# Substitutions in a nanobody designed against a Mug135-like C-terminal domain

The starting design is a 117-residue nanobody (VHH) that cannot be placed with confidence on its target, the Mug135-like C-terminal domain-containing protein of Phlebopus sp. FC_14. All structures and binding effects described here are computed, not measured.

Target sequence: MLFQQQQDQRFINVEARLDNTEARLDNMEAMLDNVEARLVDVTEISYQAFNRGCGDGTRVRYKIIPFRMPDGALALPQQFGLPLLVDVDIIEDLTDEQLNSYLDHYHVGRAGNLLRQTKIARLKGFVGCARRRDVPA

Starting nanobody: QVQLQESGGGLVEAGGSLRLSCLGSGLTFRIKFIGWFRQAPGKEREFVASITSRTGNTNYADSVKGRFTISRDNAKNTVYLQMSSLKPEDTAVYYCAGFLYFYDQVWGQGTQVTVSS

Co-folded model of the target and the binder:
């Protein structure tokens, strides 16, 4: 009767407020996605440029370039159990599995038949490393 | 504030199928994407598959592409990993992880998958 009609209206009003709140959250998330995508672009370029000035990375360590996940999100290589690429020695000592994982997550293409040294060179190019490991005299 | 729990692991014969579930609770709208990861004994943790919360875009590791499918049921706050044509090499502890804004992340406790030959 009248009590049931009042309860039904209160339920409808609560649902409308929830729907509006969800729409506002969706808009906020879209704006945050855009900001993070722009931050990822700037961070990648800046760190690559910094690393080109670090030589072999043993005195001034390379900055760690984040992974670009789908929709521009950031992830860090250590979240995937990967060693941090802070110098030339770590890059050259990656296992084949680690090397392939890095190439895939940085979206640096690999054909299934690429030689290891070609894969290393591509990863170095992405990170900003221009050095080979020193060879004894 | 956001929690993830895996389920559905177990023992399965090579060539068999298994479906893992990742149940989210708490403020799950904060998750930008969910990924499945695995770690075999003596190996590093590796990426398996991911799905984005808003667009539903998926990505797969080469080793599982064509055999595994990631999907999402928003009404149940659950992400699934359907695994088919399982190999002994797929034996691992499987983790789901949620990635949030500003480097925040949450991980489940893991579920064991064992593929017998």
């Amino acid at each position: 009767m009248l009590f049931q009609q009042q309860q039904d209206q209160r339920f409808i009003n609560v649902e409308a407020r929830l729907d509006n709140t969800e729409a506002r959250l969706d808009n906020m998330e879209a704006m945050l996605d855009n900001v993070e995508a722009r931050l990822v672009d700037v961070t990648e370029i800046s760190y690559q440029a910094f690393n080109r000035g670090c030589g072999d990375g043993t005195r001034v360590r390379y900055k760690i370039i984040p992974f670009r996940m789908p929709d521009g999100a950031l992830a860090l290589p250590q979240q995937f159990g990967l060693p941090l690429l802070v110098d030339v020695d770590i890059i050259e000592d990656l296992t084949d599995e680690q090397l392939n994982s890095y190439l895939d997550h940085y979206h640096v293409g690999r054909a299934g038949n690429l030689l290891r040294q070609t894969k290393i060179a591509r990863l170095k190019g992405f990170v900003g490393c221009a050095r080979r490991r020193d060879v004894p005299a | 504030q956001v929690q993830l729990q895996e389920s559905g692991g177990g023992l399965v014969e090579a060539g068999g199928s298994l479906r893992l579930s990742c149940l989210g609770s708490g403020l799950t709208f904060r998750i930008k994407f969910i990924g499945w990861f695995r770690q075999a004994p003596g190996k590093e943790r590796e990426f398996v598959a991911s799905i984005t919360s808003r667009t539903g875009n998926t990505n797969y590791a080469d080793s599982v592409k064509g055999r595994f499918t990631i999907s999402r049921d928003n009404a149940k706050n659950t992400v699934y990993l359907q695994m088919s044509s399982l190999k002994p090499e797929d034996t691992a502890v499987y983790y789901c992880a949620g990635f949030l804004y500003f480097y925040d992340q949450v991980w489940g406790q893991g579920t064991q998958v064992t593929v017998s030959s």

Residues are numbered sequentially along each chain, not by an antibody scheme. Each candidate carries nanobody substitutions and is compared with the template, the best design up to that point.

## F29V+S50D+Y101F

The F29V+S50D+Y101F candidate is predicted to bind worse than the starting design. It shrinks a hydrophobic side chain in CDR1, adds a negative charge to CDR2 and removes a hydroxyl from CDR3. Neither design has a reliable pose, so contacts cannot explain the difference. The starting design remains the template.

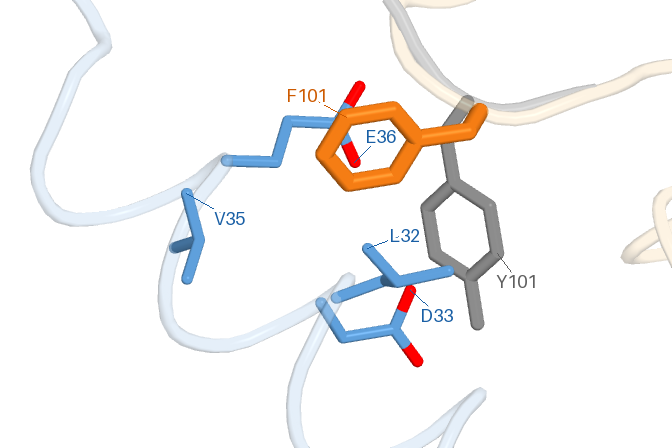
Y101F near target Leu32, Asp33, Val35 and Glu36, with the old side chain in gray, the new one in orange and target residues in blue. The close-ups each come from a single predicted structure, whose polar contacts are dashed; a bond that most other predictions lack is treated as absent in the text.

## F33K+F102I

As a result of F33K+F102I, predicted affinity is lost. Aromatic rings give way to a charged lysine in CDR1 and a smaller, branched isoleucine in CDR3. Placement is still uncertain, leaving the decline without a structural explanation, and neither substitution is kept.

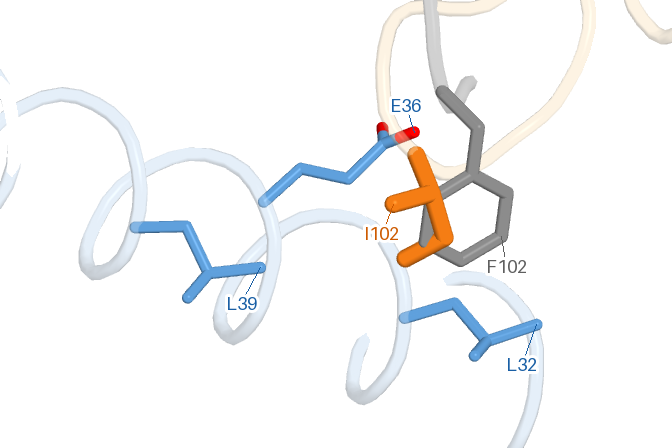
F102I beside target Leu32, Glu36 and Leu39.

## Y101R

Given Y101R, binding is expected to improve. The nanobody now takes a defined position, with CDR3 Arg101 against a target helix. The arginine forms a salt bridge with target Asp33, hydrogen-bonds to the backbone of target Glu29 and rests against target Leu32 and Glu36.

A long, positively charged side chain plausibly suits this surface better than tyrosine, since its stem can cover the leucine while its tip meets the surrounding acids. The gain belongs to this single substitution, and the candidate becomes the template.

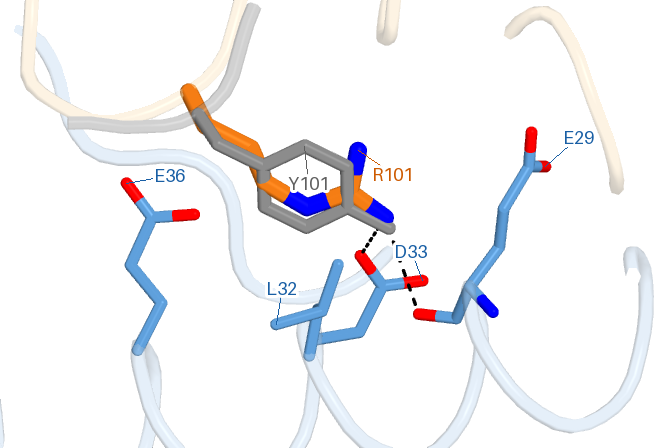
Y101R with target Glu29, Leu32, Asp33 and Glu36.

## F33W+R54K+N57F+Y103M

When introduced into the template, F33W+R54K+N57F+Y103M has little effect on predicted binding. In CDR1, Trp33 keeps the phenylalanine's contact with target Met69 but exchanges target Ala73 and Phe80 for Ala75 and Gln79. In CDR2, Lys54 touches target Asp71 without the arginine's salt bridge, while Phe57 lies against target Pro70, which the asparagine only grazed.

In CDR3, Met103 retains target Leu74 and Leu76 but loses the tyrosine's contacts with target Pro66 and Ala75 and its backbone hydrogen bond to target Gln79. Nanobody Phe47 also leaves target His105, and nanobody Thr52 leaves target Pro70 and stops hydrogen-bonding to Asp71. New nonpolar contacts may offset these losses. The template is unchanged.

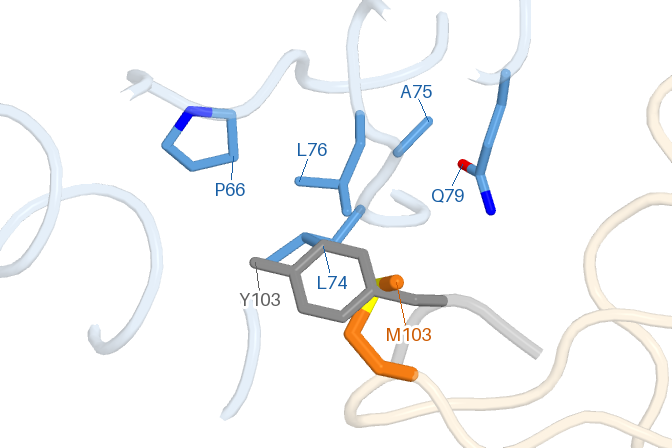
Y103M with target Pro66, Leu74, Ala75, Leu76 and Gln79.

## F29Y+T55N

The F29Y+T55N candidate is predicted to bind far worse. In the template, CDR1 Phe29 only brushes target Glu29, and CDR2 Thr55 hydrogen-bonds to target Asp71. After substitution, the nanobody can no longer be positioned reliably. Asparagine may be a poor replacement for a short hydroxyl donor beside the aspartate, but its effect cannot be separated from that of the tyrosine. Both are discarded.

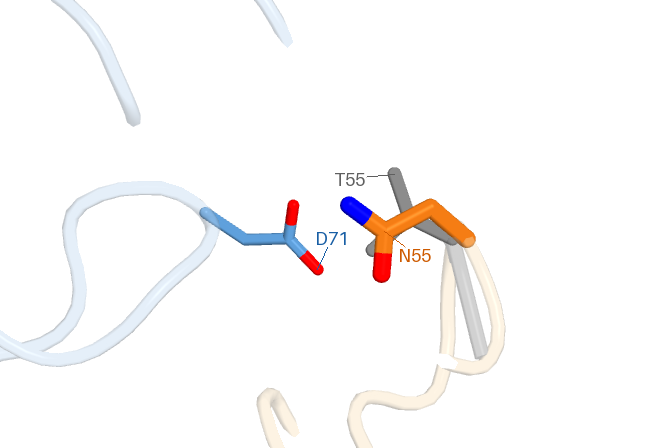
T55N beside target Asp71, with the candidate superimposed on the template's pose.

## F29S+T52G+N57E+Y103L

As a result of F29S+T52G+N57E+Y103L, predicted affinity rises substantially. Nanobody Ser29 has no persistent target contact. Gly52 gives up the threonine's packing and hydrogen bond, and only skims target Pro70 and Asp71. Glu57, like the asparagine before it, makes marginal contact with target Pro70. Leu103 sits on the nonpolar target stretch of Leu74, Ala75 and Leu76, without the tyrosine's links to Pro66 and Gln79.

Elsewhere, nanobody Ser53 gains a backbone hydrogen bond to target Asp71, and nanobody Phe33 shifts from target Phe80 to Pro70. Nanobody Arg54 loses its salt bridge, and Phe99 leaves target Gln79. Glycine may let CDR2 settle around the aspartate, and leucine may fit the nonpolar stretch more neatly, but the contacts do not clearly account for so large a gain. All four substitutions enter the template together.

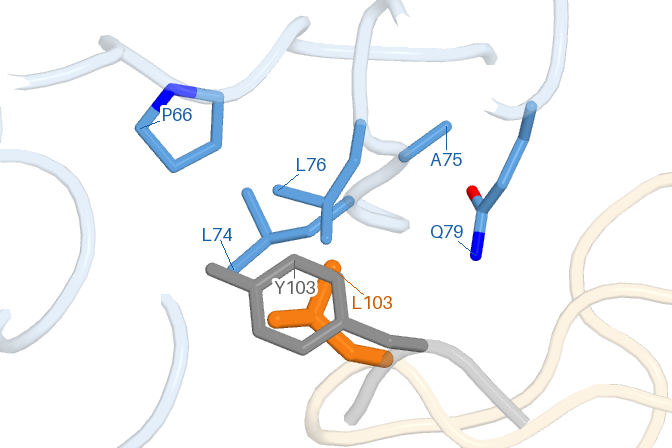
Y103L with target Pro66, Leu74, Ala75, Leu76 and Gln79.

## E57N+R101N+Q105H

Given E57N+R101N+Q105H, binding is expected to be greatly diminished. In the template, nanobody Arg101 forms salt bridges with target Glu29 and Asp33, and nanobody Gln105 hydrogen-bonds to target Gln79. None of the new residues holds a stable target contact. Nanobody Lys32 also loses its hydrogen bond to the backbone of target Asp71, and nanobody Phe33 leaves target Pro70, although Phe99 regains target Gln79.

Asparagine lacks the reach and charge of arginine, making position 101 a likely contributor. The candidate is dropped.

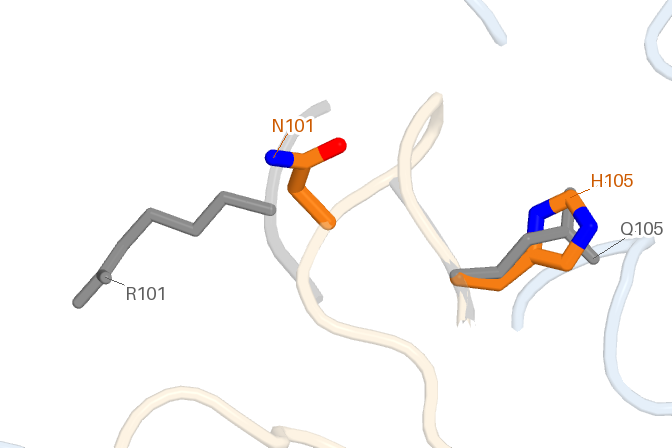
R101N and Q105H, with no target residue close enough to be drawn.

## R101N+Q105T

When introduced into the template, R101N+Q105T severely impairs predicted binding. Both substitutions shorten CDR3 side chains, one that engaged the target's acidic helix and one that met target Gln79, and no dependable pose remains. The decline occurs with nanobody Glu57 intact, which strengthens the suspicion on R101N, though position 105 again changes with it. The template stands.

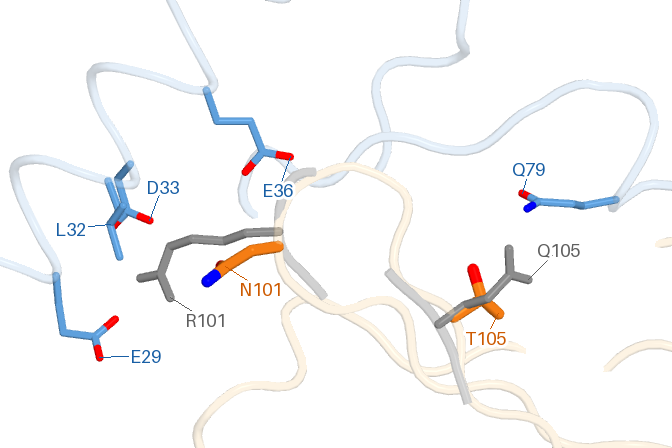
R101N and Q105T superimposed on the template's pose, with target Glu29, Leu32, Asp33, Glu36 and Gln79.

## G52S+S53A+F99I+R101L

The G52S+S53A+F99I+R101L candidate is predicted to bind much more weakly, and its placement is uncertain. The substitutions alter the CDR2 segment beside target Asp71, remove the CDR3 ring that lay on target Ala75 and make nanobody position 101 nonpolar. Leucine could in principle cover target Leu32, but it cannot pair with the neighboring acids. That is one possible cause among several, and none of the substitutions is retained.

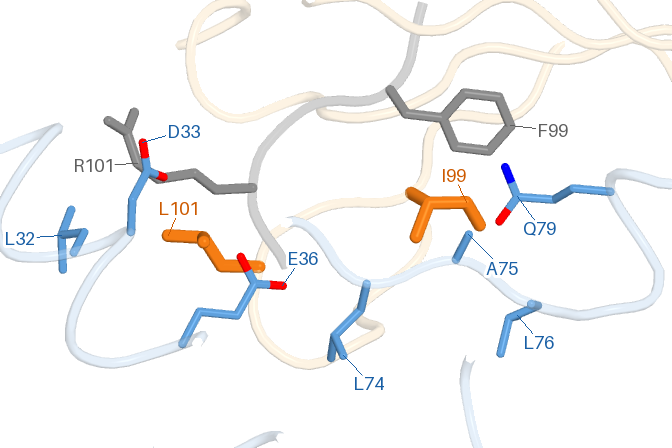
R101L and F99I with target Leu32, Asp33, Glu36, Leu74, Ala75, Leu76 and Gln79.

## R54K+E57K

As a result of R54K+E57K, predicted affinity is neither appreciably gained nor lost. Nanobody Lys54 preserves the backbone hydrogen bond to target Asp71, and Lys57 remains at the edge of target Pro70. Nanobody Arg30 gains a salt bridge with target Glu29, while nanobody Arg101 and Phe99 add packing against target Glu29 and Gln79, respectively, without evident benefit. Tolerance of a charge reversal suggests that position 57 is peripheral. The template stays the same.

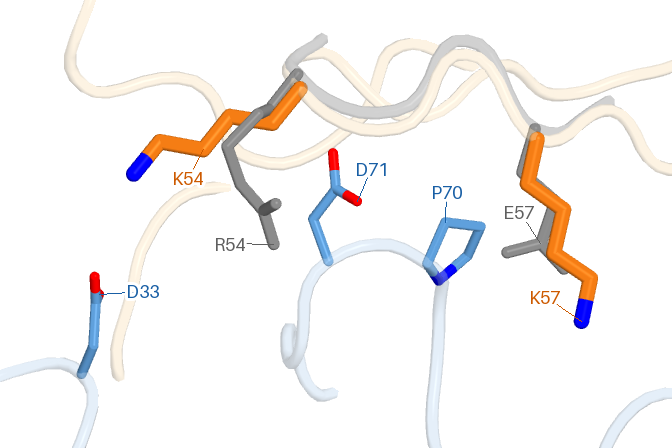
R54K and E57K with target Asp33, Pro70 and Asp71.

## R30T+F33I+R101K+Q105R

Given R30T+F33I+R101K+Q105R, binding is expected to fall sharply. Nanobody position 30 has no lasting contact before or after, and Ile33 touches target Met69, Pro70 and Ala73 as the phenylalanine did. Nanobody Lys101 keeps the salt bridges to target Glu29 and Asp33, but its packing shifts from Glu36 to Glu29. Nanobody Arg105 rests against target Gln79 without the glutamine's hydrogen bond.

Nanobody Lys32, Glu57 and Phe99 gain packing against target Gly72, Pro70 and Phe80, respectively. Lysine may be an incomplete substitute for arginine's broad, flat tip, but the contact changes are too modest to explain the size of the loss. The candidate is set aside.

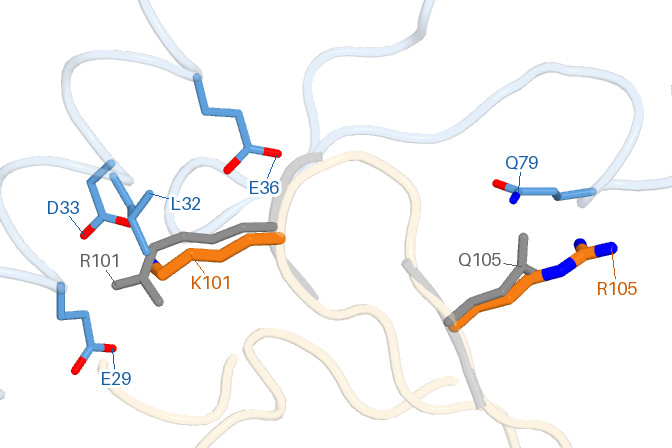
R101K and Q105R with target Glu29, Leu32, Asp33, Glu36 and Gln79.

## R54K

When introduced alone, R54K has essentially no effect on predicted binding. This CDR2 residue hydrogen-bonds to target Asp71 through its backbone, which probably explains why the two basic side chains are interchangeable. The template keeps Arg54.

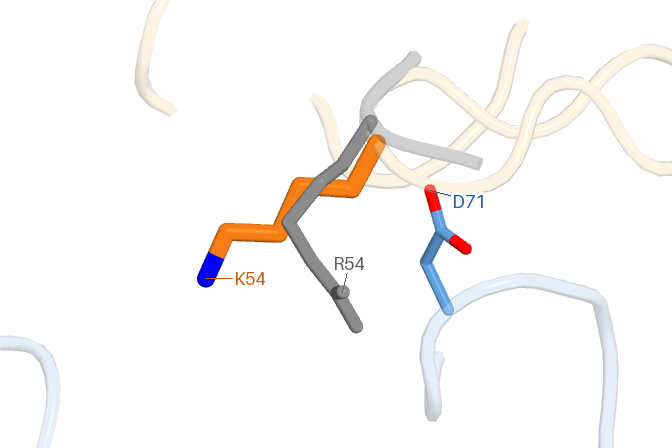
R54K beside target Asp71.

## I34V+R54K+T55S

The I34V+R54K+T55S candidate is predicted to bind better. In CDR1, neither Ile34 nor Val34 maintains contact with the target. In CDR2, Lys54 keeps its backbone hydrogen bond to target Asp71. Ser55 preserves the threonine's backbone and side-chain hydrogen bonds to that residue, losing only the packing against it.

Because R54K alone is neutral, the gain more likely involves I34V, T55S or the combination, perhaps through slight changes in loop shape. No new contact explains it. All three are carried into the template.

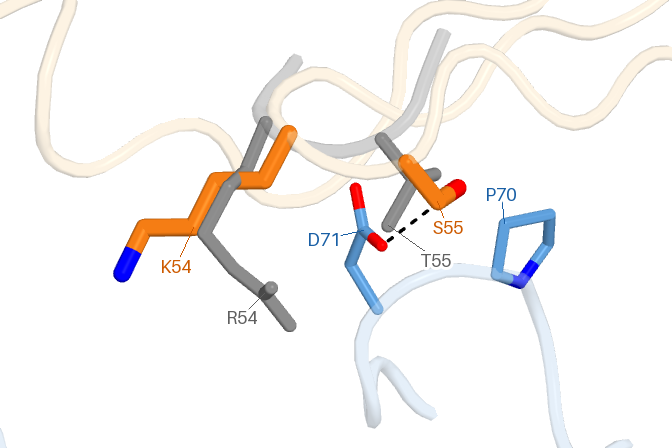
T55S and R54K with target Pro70 and Asp71.

## G52S+F99A+R101G

As a result of G52S+F99A+R101G, much of the predicted affinity is lost, along with any well-defined pose. The candidate adds a side chain near target Pro70 and Asp71, removes the ring on target Ala75 and deletes the arginine that engaged target Glu29, Leu32 and Asp33. Stripping two contacting side chains from CDR3 is a plausible cause, although G52S may contribute. The template is retained.

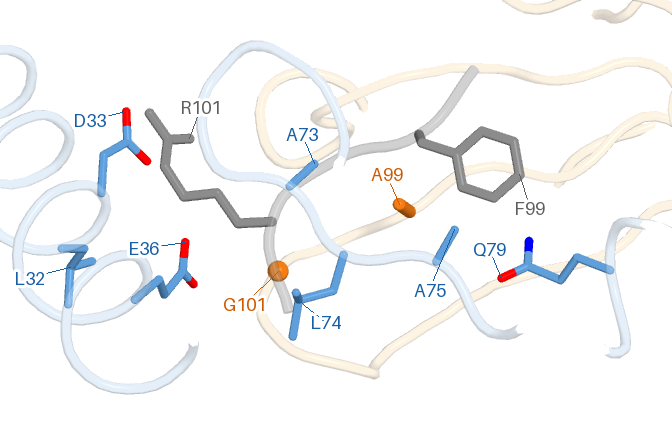
R101G and F99A with target Leu32, Asp33, Glu36, Ala73, Leu74, Ala75 and Gln79.

## F33A+Q105S

Given F33A+Q105S, binding is expected to improve. In CDR1, Ala33 keeps contact with target Pro70 but relinquishes target Met69 and Ala73. In CDR3, Ser105 maintains the hydrogen bond to target Gln79 with a shorter side chain.

Nanobody Phe99 now reaches target Met69, nanobody Lys32 gains a salt bridge with target Glu36, and framework Arg45 hydrogen-bonds to the backbone of target Gln79. The smaller residues may allow their neighbors a closer approach, though neither is tested alone. Both are adopted.

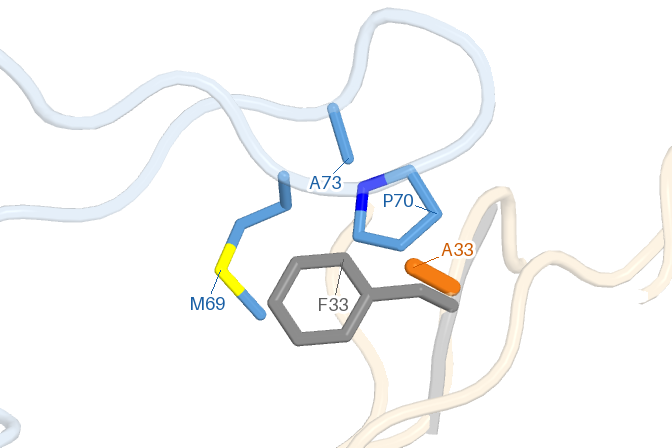
F33A with target Met69, Pro70 and Ala73.

## The resulting design

The best design overall is F29S+F33A+I34V+T52G+R54K+T55S+N57E+Y101R+Y103L+Q105S. It is predicted to bind far better than the starting nanobody, and its interface is modelled with confidence.

Final nanobody: QVQLQESGGGLVEAGGSLRLSCLGSGLTSRIKAVGWFRQAPGKEREFVASIGSKSGETNYADSVKGRFTISRDNAKNTVYLQMSSLKPEDTAVYYCAGFLRFLDSVWGQGTQVTVSS

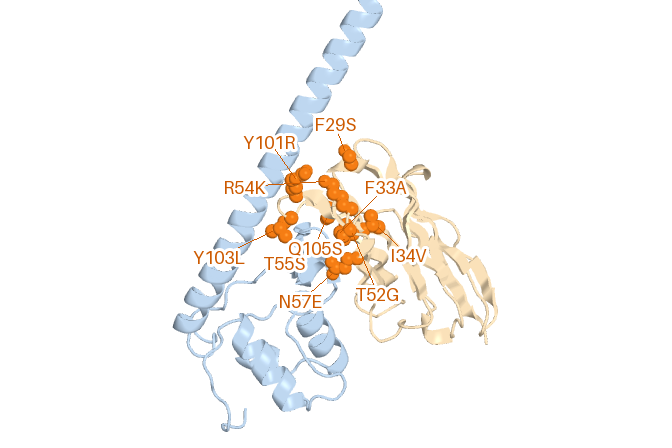
The whole complex, with the target in pale blue, the nanobody in pale orange and side chains that differ from the start as orange spheres.

## What the predictions favor

At the target's acidic helix, the predictions favor positive charge alongside nonpolar packing. Nanobody Arg101 pairs with target Glu29 and Asp33, nanobody Lys32 pairs with target Asp33 and Glu36, and nanobody Phe102 covers target Leu32, Val35, Glu36 and Leu39. Arg101 has the strongest support: it improves predicted binding on its own, and every candidate that replaces it, even with lysine, fares far worse, although always with other substitutions present.

Around target Pro70 and Asp71, the favored arrangement is a compact CDR2, with glycine at 52, backbone hydrogen bonds from 53 to 55 and a small hydroxyl side chain at 55. Position 54 accepts arginine or lysine, and 57 appears to accept either charge. Nanobody Phe99 and Leu103 supply hydrophobic cover for target Met69 and Leu74 to Leu76, while a small residue at 33 and a short polar one at 105 are favored together. Framework Phe37, Phe47 and Trp107 extend the interface over target Gln79, Phe80 and His105.

The main changes to avoid are replacing nanobody Arg101 and, less certainly, trimming Phe99 or introducing F29Y+T55N. Like charges remain close between nanobody Glu46, Asp62 and Lys65 and target Glu97, Asp104 and Arg110, respectively. Such pairings are generally best avoided, but no candidate tests whether relieving them helps.